# Refining a nanobody against FlaF

The nanobody covered a helical surface of the bacterial flagellar regulatory protein FlaF, where charged, polar and hydrophobic side chains lie close together. All structures and effects described here came from computation, and none from experiment.

FlaF target: MPANPLDAYQEVEKATLTGRELEASVLMRAAMRLAELRNNWDAPGRESELDDALRYNQRIWTVFQAELLDEENPLPEEIKRNLISLSAFVDRRTFDVMAFPDADKLDILISINKNIAAGLRGEAA

Starting nanobody: EVQLVESGGGLVQAGGSLRLSCAASGSTVRRHLMRWYRQAPGKQRELVASINISGETLYVDSVKGRFTISRDNAENTLYLQMNSLKPEDTAVYYCWDQSATLDGDDYWGQGTQVTVSS

Co-folded model of the target and the binder:
């Protein structure tokens, strides 16, 4: 599956990686930031870092939504629909955590990112 | 670089309506995540509503059913229709636009004052 060709997002993560490996890497980085917050919920600066980490994760998923809505994206339509539905859940959970912060709410976001990243790396193999 | 300019604020009696606008400049015709926030005197800035790249809208419970977020991609303008306004809606309302880069800063407008008299 070819990477989406037009994405300003990739300019920041300039590397030798393909779009798939870059996507998996940033998903894992976002998951690790959220996990650190989950495990250290009462640490000083939690409110500011939570906001930053959630916005970072949401930017990744916004890029994915744009790629999935691109008519030239070669993924099967059923897979696209499933991933778009998942991205919509990520948006809703992120909004909920921002409005009512709770460490437990992060667990599903962390799990989603790890699972998708694992899938992207497995497909690249 | 994106610049955001809010307008449409003002003084209104409780039960009234206002429509806020946020004109984005420097942006292309790309669809992206945008939100409205508000900050009442002496309080922290709080989330009000969002519209994502696919057009899905979300609202905090305190405004659900009264406020409607919408976007005109052709005009690069975000709107907040505010109906059945209450004194507790009094705040400076901010437009927010998501950064185009993973590590970049998001974009904020300078805000527009909404005052709801009892």
């Amino acid at each position: 599956m070819p990477a989406n060709p037009l994405d300003a997002y990739q300019e920041v993560e300039k590397a030798t990686l393909t779009g798939r490996e870059l996507e998996a890497s940033v998903l894992m980085r976002a998951a690790m930031r959220l996990a650190e917050l989950r495990n250290n919920w009462d640490a000083p600066g939690r409110e500011s870092e939570l906001d930053d980490a959630l916005r970072y994760n949401q930017r990744i998923w916004t890029v994915f939504q744009a790629e999935l809505l691109d008519e030239e994206n070669p993924l099967p339509e059923e897979i696209k629909r499933n991933l778009i539905s998942l991205s919509a859940f990520v948006d809703r959970r992120t909004f909920d955590v921002m409005a009512f912060p709770d460490a437990d709410k992060l667990d599903i976001l962390i799990s989603i990112n790890k699972n998708i990243a694992a899938g992207l790396r497995g497909e690249a193999a | 670089e994106v610049q955001l300019v809010e307008s449409g604020g003002g003084l209104v009696q409780a039960g009234g309506s206002l429509r806020l606008s946020c004109a984005a400049s420097g942006s292309t015709v790309r669809r992206h995540l945008m939100r409205w926030y508000r900050q009442a005197p002496g309080k922290q800035r709080e989330l009000v509503a969002s519209i994502n790249i696919s057009g899905e809208t979300l609202y905090v419970d305190s405004v659900k059913g009264r406020f409607t977020i919408s976007r005109d991609n052709a005009e690069n303008t975000l709107y907040l229709q505010m109906n059945s306004l209450k004194p507790e809606d009094t705040a400076v309302y901010y437009c927010w636009d998501q950064s185009a880069t993973l590590d970049g800063d998001d974009y904020w407008g300078q805000g527009t004052q909404v005052t709801v008299s009892s």

Numbering runs sequentially along each chain rather than following an antibody scheme. Mutated residues belong to the binder, and the residues they touch belong to FlaF. Each candidate was built on and compared with the current lead, initially the starting nanobody.

## Candidate 1

The mutations were Tyr59 to His in CDR2, with Leu102 to Gln and Gly104 to Leu in CDR3. Tyr59 had grazed Phe95, and Gly104 had grazed Arg59. Leu102 had rested on Val26, Tyr56 and Ile60, with a backbone hydrogen bond to Arg59.

Once these were made, the binder was predicted to grip FlaF far more loosely. No reliable pose emerged. A bulky replacement for glycine may have disturbed the loop, but no single mutation could be blamed.

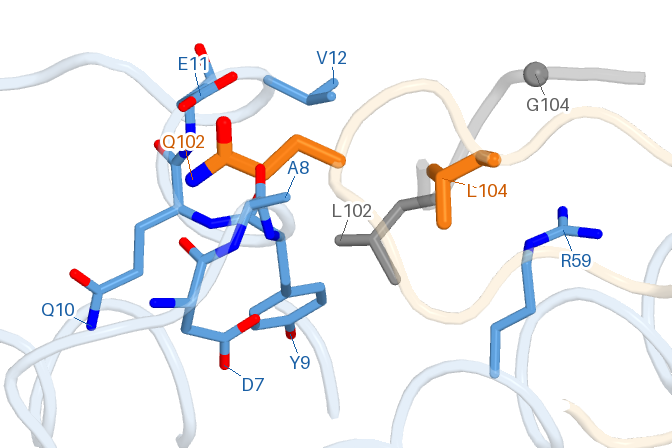
Leu102 to Gln and Gly104 to Leu overlaid on the lead's pose near FlaF Asp7 to Val12 and Arg59, with old side chains gray, new ones orange and target residues blue. Throughout, dashed lines are the polar contacts of just the one model drawn; the discussion ignores those that don't recur across predictions.

## Candidate 2

CDR2 received Asn52 to Met, Ile53 to Met and Leu58 to Trp. Asn52 had touched Asp91, Ile53 had touched Gln65, and Leu58 had lain against Arg92 and Phe95.

Judged against the current lead, the modelled hold was much looser. The binder could not be placed with confidence, perhaps because the longer or bulkier side chains crowded the surface.

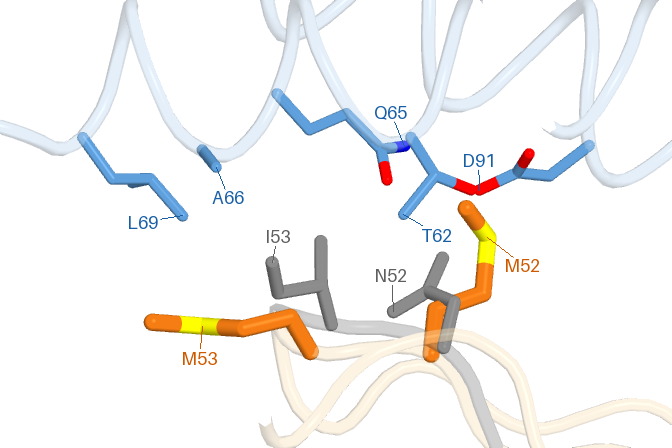
Asn52 to Met and Ile53 to Met overlaid on the lead's pose near FlaF Gln65 and Asp91.

## Candidate 3

This candidate combined Asn52 to Ser, Leu58 to Tyr and Thr101 to Met. Asn52 had contacted Asp91, Leu58 had met Arg92 and Phe95, and Thr101 had skimmed Arg59.

The predicted consequence was greatly weakened binding. Tyr58 added contact with Asp91 and binder Leu47 reached Met98, while Met101 stayed peripheral. Ser52 hardly reached Asp91, suggesting that serine was too short.

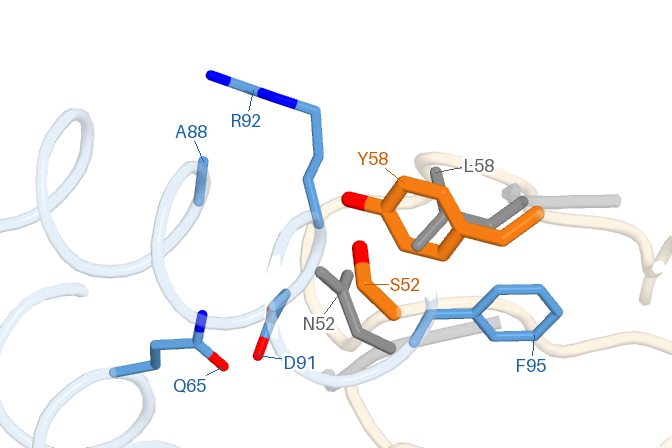
Leu58 to Tyr and Asn52 to Ser beside FlaF Asp91, Arg92 and Phe95.

## Candidate 4

The mutations were Glu56 to Asp, Leu58 to Met and Asp105 to Glu. Glu56 had formed a salt bridge with Arg92, Leu58 had touched Arg92 and Phe95, and Asp105 had no steady partner.

With these in place, the binder was expected to grip more tightly, and all three entered the current lead. Asp56 and Met58 kept the same partners, Glu105 remained free, and binder Leu102 lost Val26. The contacts did not explain the gain, though flexible methionine may have fitted better against the aromatic ring.

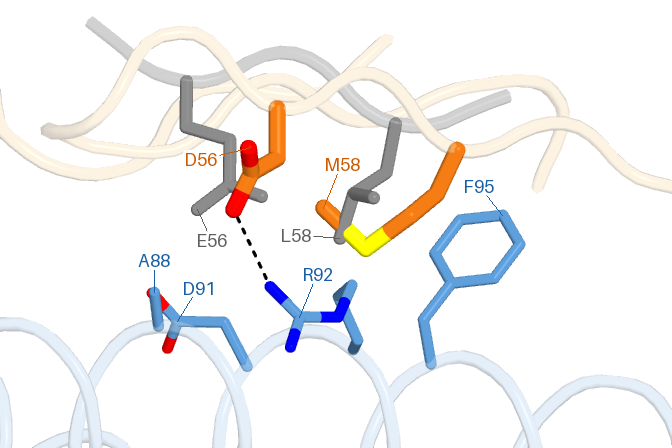
Leu58 to Met and Glu56 to Asp beside FlaF Arg92 and Phe95.

## Candidate 5

CDR3 received Gly104 to Gln and Asp106 to Gln. Both had engaged Arg59, Gly104 through a backbone hydrogen bond and Asp106 through a salt bridge.

Against the current lead, the computed hold was far looser. Both links vanished, and Gln106 only brushed Arg55. Binder Asn52, Gln98 and Leu102 also lost packing. Neutral glutamine cannot form a salt bridge, which probably contributed.

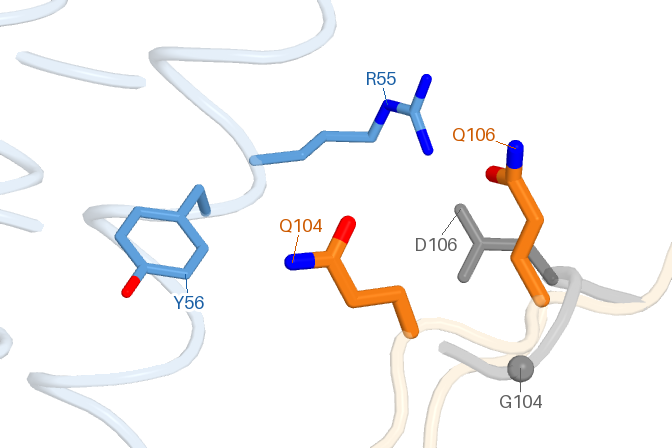
Gly104 to Gln and Asp106 to Gln near FlaF Arg55 and Tyr56, with the lead overlaid on the candidate's pose.

## Candidate 6

Next came His32 to Tyr, Ser50 to Lys and Thr101 to Pro. His32 had no stable contact, Ser50 had sat against Phe95, and Thr101 had grazed Arg59 and Val63.

The modelled result was sharply weakened binding, with no dependable pose. Lysine may have been too long and charged for the space beside Phe95, or proline may have constrained CDR3.

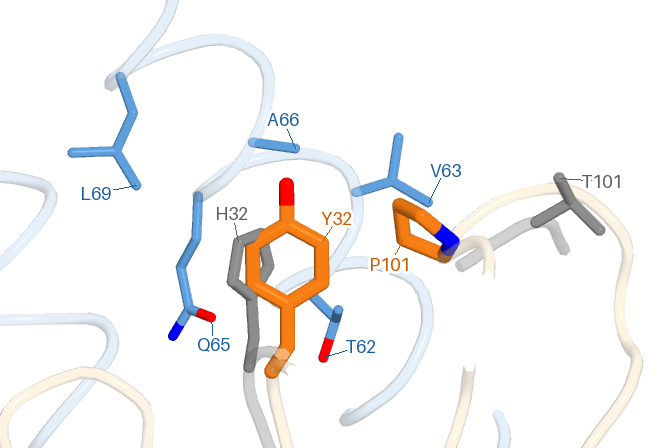
His32 to Tyr and Thr101 to Pro overlaid on the lead's pose near FlaF Thr62, Val63 and Ala66.

## Candidate 7

The CDR3 mutations were Trp96 to Asp and Leu102 to Ile. Trp96 had lacked a steady partner, while Leu102 had touched Arg59 and Ile60 and bonded to Arg59 through its backbone.

After these changes, the predicted grip was tighter, and both joined the current lead. Asp96 formed a salt bridge with Arg55. Ile102 kept the backbone bond and nestled against Tyr56, Ile60 and Val63, while binder Leu47 gained Met98. The new charge pair was a plausible cause, though it was not tested alone.

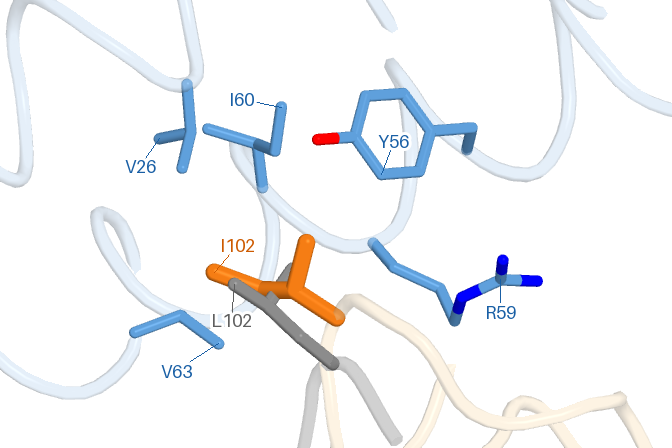
Leu102 to Ile among FlaF Tyr56, Arg59, Ile60 and Val63.

## Candidate 8

This candidate carried Ser50 to Lys, Ile102 to Leu and Asp106 to Ser. Ser50 had touched Phe95, Ile102 had bonded to Arg59 and met Tyr56, Ile60 and Val63, and Asp106 had paired with Arg55 and Arg59.

Compared with the current lead, its expected hold was much looser, and no convincing pose formed. Adding a positive charge while removing a negative one probably suited this arginine-rich surface poorly.

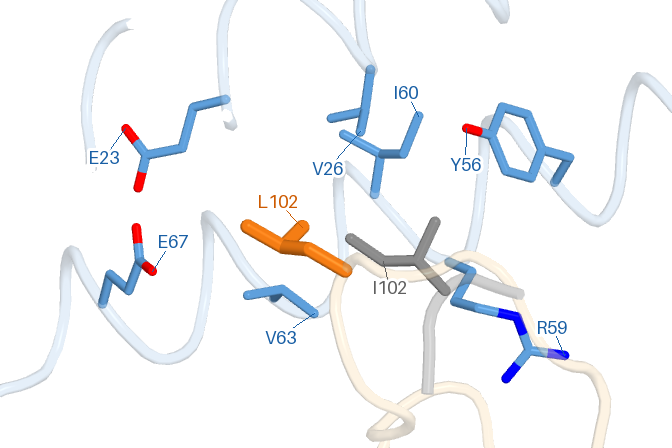
Ile102 to Leu near FlaF Tyr56, Arg59, Ile60 and Val63.

## Candidate 9

The mutations were Leu33 to Asn in CDR1, Ser50 to Gln and Asp106 to Glu. Leu33 had leaned on Gln58 and Ser50 on Phe95, while Asp106 had bridged Arg55 and Arg59.

The computed consequence was severely weakened binding. Gln50 and Glu106 kept their partners, but Asn33 left Gln58 to hydrogen-bond with Thr62. Binder Gln98 lost its hold on Thr62, and Ile102 lost Tyr56. Asparagine may have competed with Gln98 while giving up leucine's packing.

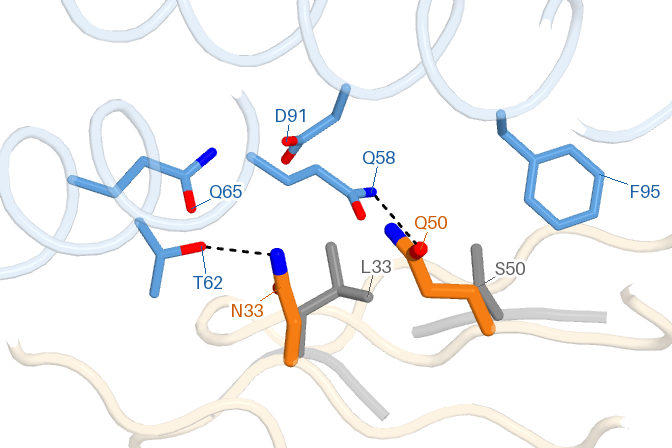
Leu33 to Asn and Ser50 to Gln near FlaF Gln58, Thr62 and Phe95.

## Candidate 10

Here the mutations were Arg31 to Glu, Ser99 to Glu and Ile102 to Leu. Arg31 had brushed Thr62 and Ala66, and Ser99 had brushed Arg59. Ile102 still had its Arg59 bond and hydrophobic contacts.

Once these were made, the binder was predicted to grip more tightly, and all three passed into the current lead. Both glutamates made only glancing contact, and Leu102 had no steady partner. Binder Arg35 gained Met98, but Asn52 lost packing on Asp91, Gly104 its Arg59 bond and Asp106 its Arg55 bridge. These contacts did not account for the gain; the added negative charge may have complemented FlaF's arginines from a distance.

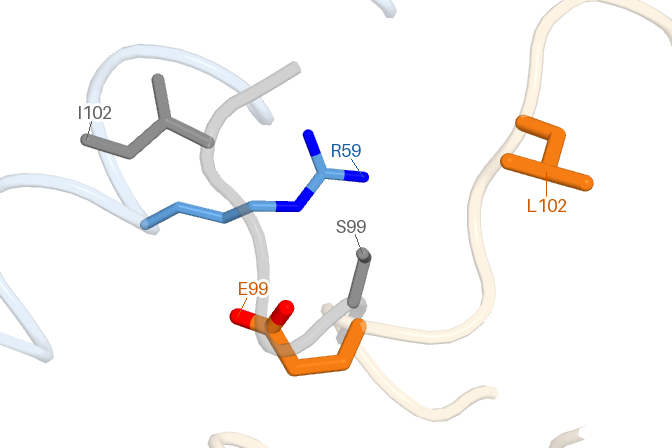
Ile102 to Leu and Ser99 to Glu near FlaF Arg59, with the earlier binder overlaid on the candidate's pose.

## Candidate 11

This candidate combined Asn52 to Phe, Ile53 to Leu and Asp96 to Trp. Asn52 had hydrogen-bonded to Asp91, Ile53 had spanned Thr62, Gln65, Ala66 and Leu69, and Asp96 had paired with Arg55.

Judged against the current lead, the modelled hold was far looser. Phe52 and Trp96 merely rested on their partners, Leu53 kept only Gln65 and Ala66, and binder Tyr37 lost its bond to Arg55. New hydrogen bonds elsewhere apparently could not offset covering charged residues with aromatic rings.

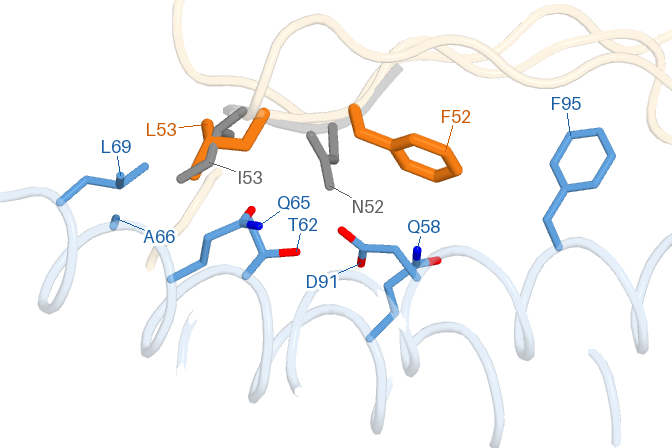
Ile53 to Leu and Asn52 to Phe near FlaF Gln65, Ala66 and Asp91.

## Candidate 12

The mutations were Ser50 to Pro, Tyr59 to Leu and Thr101 to Ile. Ser50 had adjoined Phe95, while Tyr59 and Thr101 had only skimmed Phe95 and Arg59, respectively.

The predicted effect was greatly weakened binding, without a trustworthy pose. Proline lacks a backbone hydrogen-bond donor and may have distorted the strand facing Phe95.

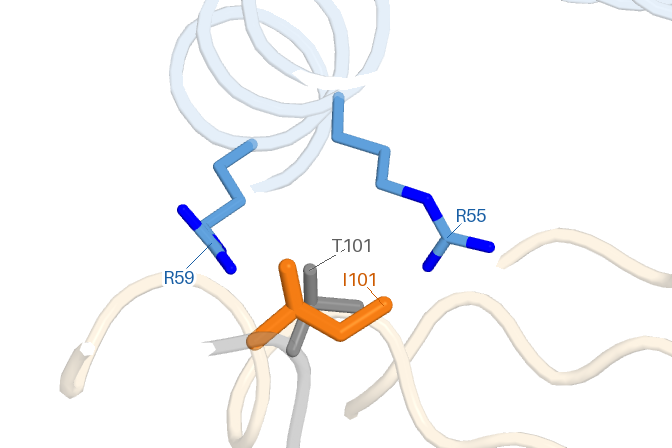
Thr101 to Ile overlaid on the lead's pose near FlaF Arg55 and Arg59.

## Candidate 13

Next were Leu33 to Ile, Glu99 to Asp and Tyr107 to Leu. Leu33 had touched Gln58 and Asp91, Glu99 had grazed Arg59, and Tyr107 had no lasting contact.

With these changes, the binder was expected to grip more loosely. Asp99 gained a salt bridge with Arg59 and Leu107 stayed free, but Ile33 lost Asp91. Isoleucine's different branching may have cost more than the bridge returned.

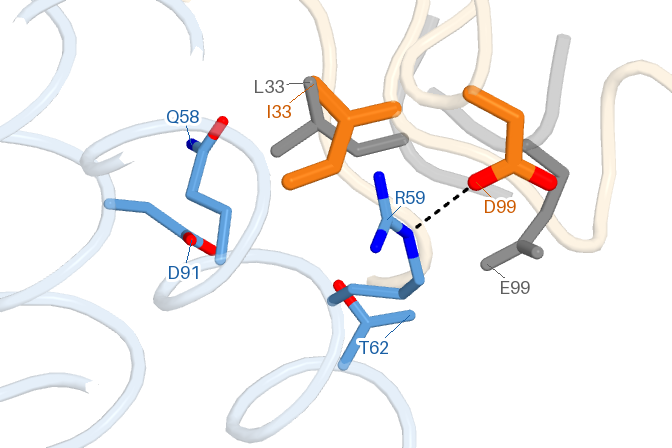
Leu33 to Ile and Glu99 to Asp near FlaF Gln58, Arg59 and Asp91.

## Candidate 14

This candidate carried Arg35 to Lys, Met58 to Val and Tyr59 to Arg. Arg35 had bonded to Gln58 and touched Met98, despite lying near the like-charged Arg55. Met58 had covered Asp91, Arg92 and Phe95, and Tyr59 had brushed Phe95.

Relative to the current lead, the computed hold was much looser. Lys35 lost Met98, Val58 lost Asp91, and the binder's Arg59 remained marginal. Binder Leu33 and Gln98 also lost their Gln58 contact and Thr62 bond, respectively. The shorter side chains at 35 and 58 probably filled the interface less well.

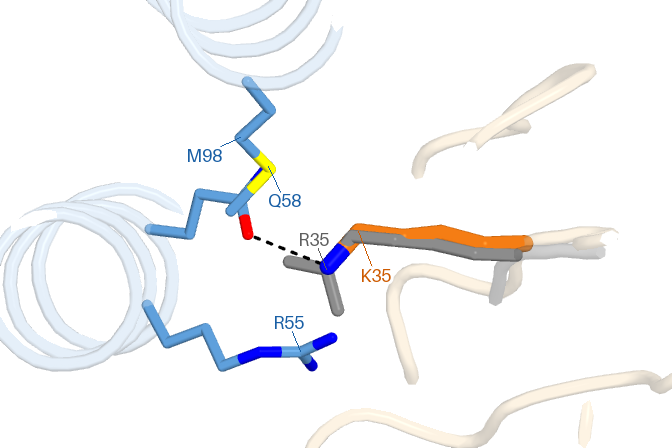
Arg35 to Lys among FlaF Arg55, Gln58 and Met98.

## Candidate 15

The mutations were Leu33 to Asp, Ile53 to Val and Tyr59 to Leu. Leu33 had met Gln58 and Asp91, Ile53 had stretched from Thr62 to Leu69, and Tyr59 had grazed Phe95.

The modelled consequence was markedly weakened binding. The pose changed, leaving Val53 and Leu59 without steady contacts and Asp33 near FlaF's own Asp96. Lost hydrophobic packing and repulsion between acids were plausible causes.

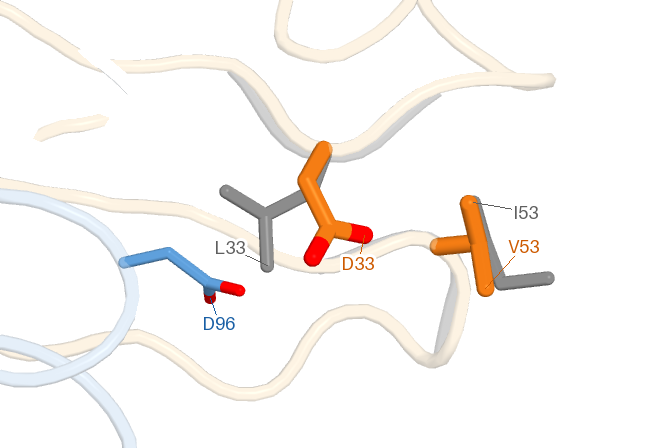
Ile53 to Val and Leu33 to Asp with FlaF Asp96, the lead overlaid on the candidate's pose.

## What the predictions favor

Candidate 10 was the best design, with a confidently modelled interface and predicted binding far stronger than at the start. It retained Arg31 to Glu, Glu56 to Asp, Leu58 to Met, Trp96 to Asp, Ser99 to Glu and Asp105 to Glu.

Final nanobody: EVQLVESGGGLVQAGGSLRLSCAASGSTVREHLMRWYRQAPGKQRELVASINISGDTMYVDSVKGRFTISRDNAENTLYLQMNSLKPEDTAVYYCDDQEATLDGEDYWGQGTQVTVSS

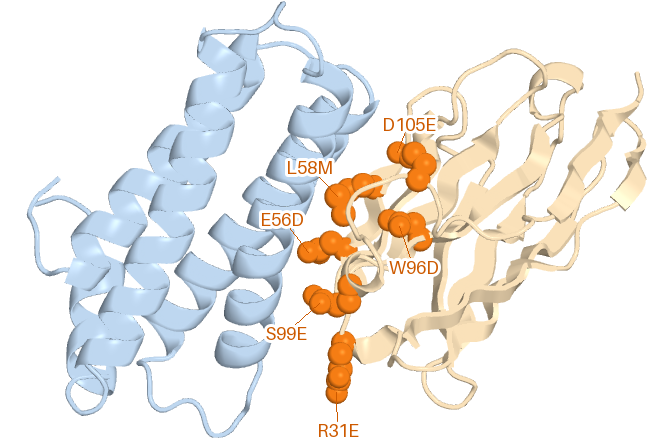
The final complex, with FlaF pale blue, the binder pale orange and side chains that differ from the start as orange spheres.

Because mutations came in groups, individual preferences remain inferences. Around FlaF Phe95 and Met98, the predictions favored a small binder Ser50 amid hydrophobic Leu47, Met58 and Val60. They also favored Leu33 against FlaF Gln58 and Asp91, and Ile53 along the helix from Thr62 to Leu69.

Among polar contacts, they favored binder Asn52 bonding to Asp91, Arg35 to Gln58 and Gln98 to Thr62, with Tyr37 and acidic Asp96 engaging Arg55. An acidic CDR3 appeared to suit FlaF's arginines, whereas the hydrophobic contacts of position 102 seemed dispensable.

The patterns to avoid were long side chains or proline at binder position 50, polar replacements at 33, aromatic rings at 58, replacing Asn52 or Gly104, and removing the negative charge at 96 or 106.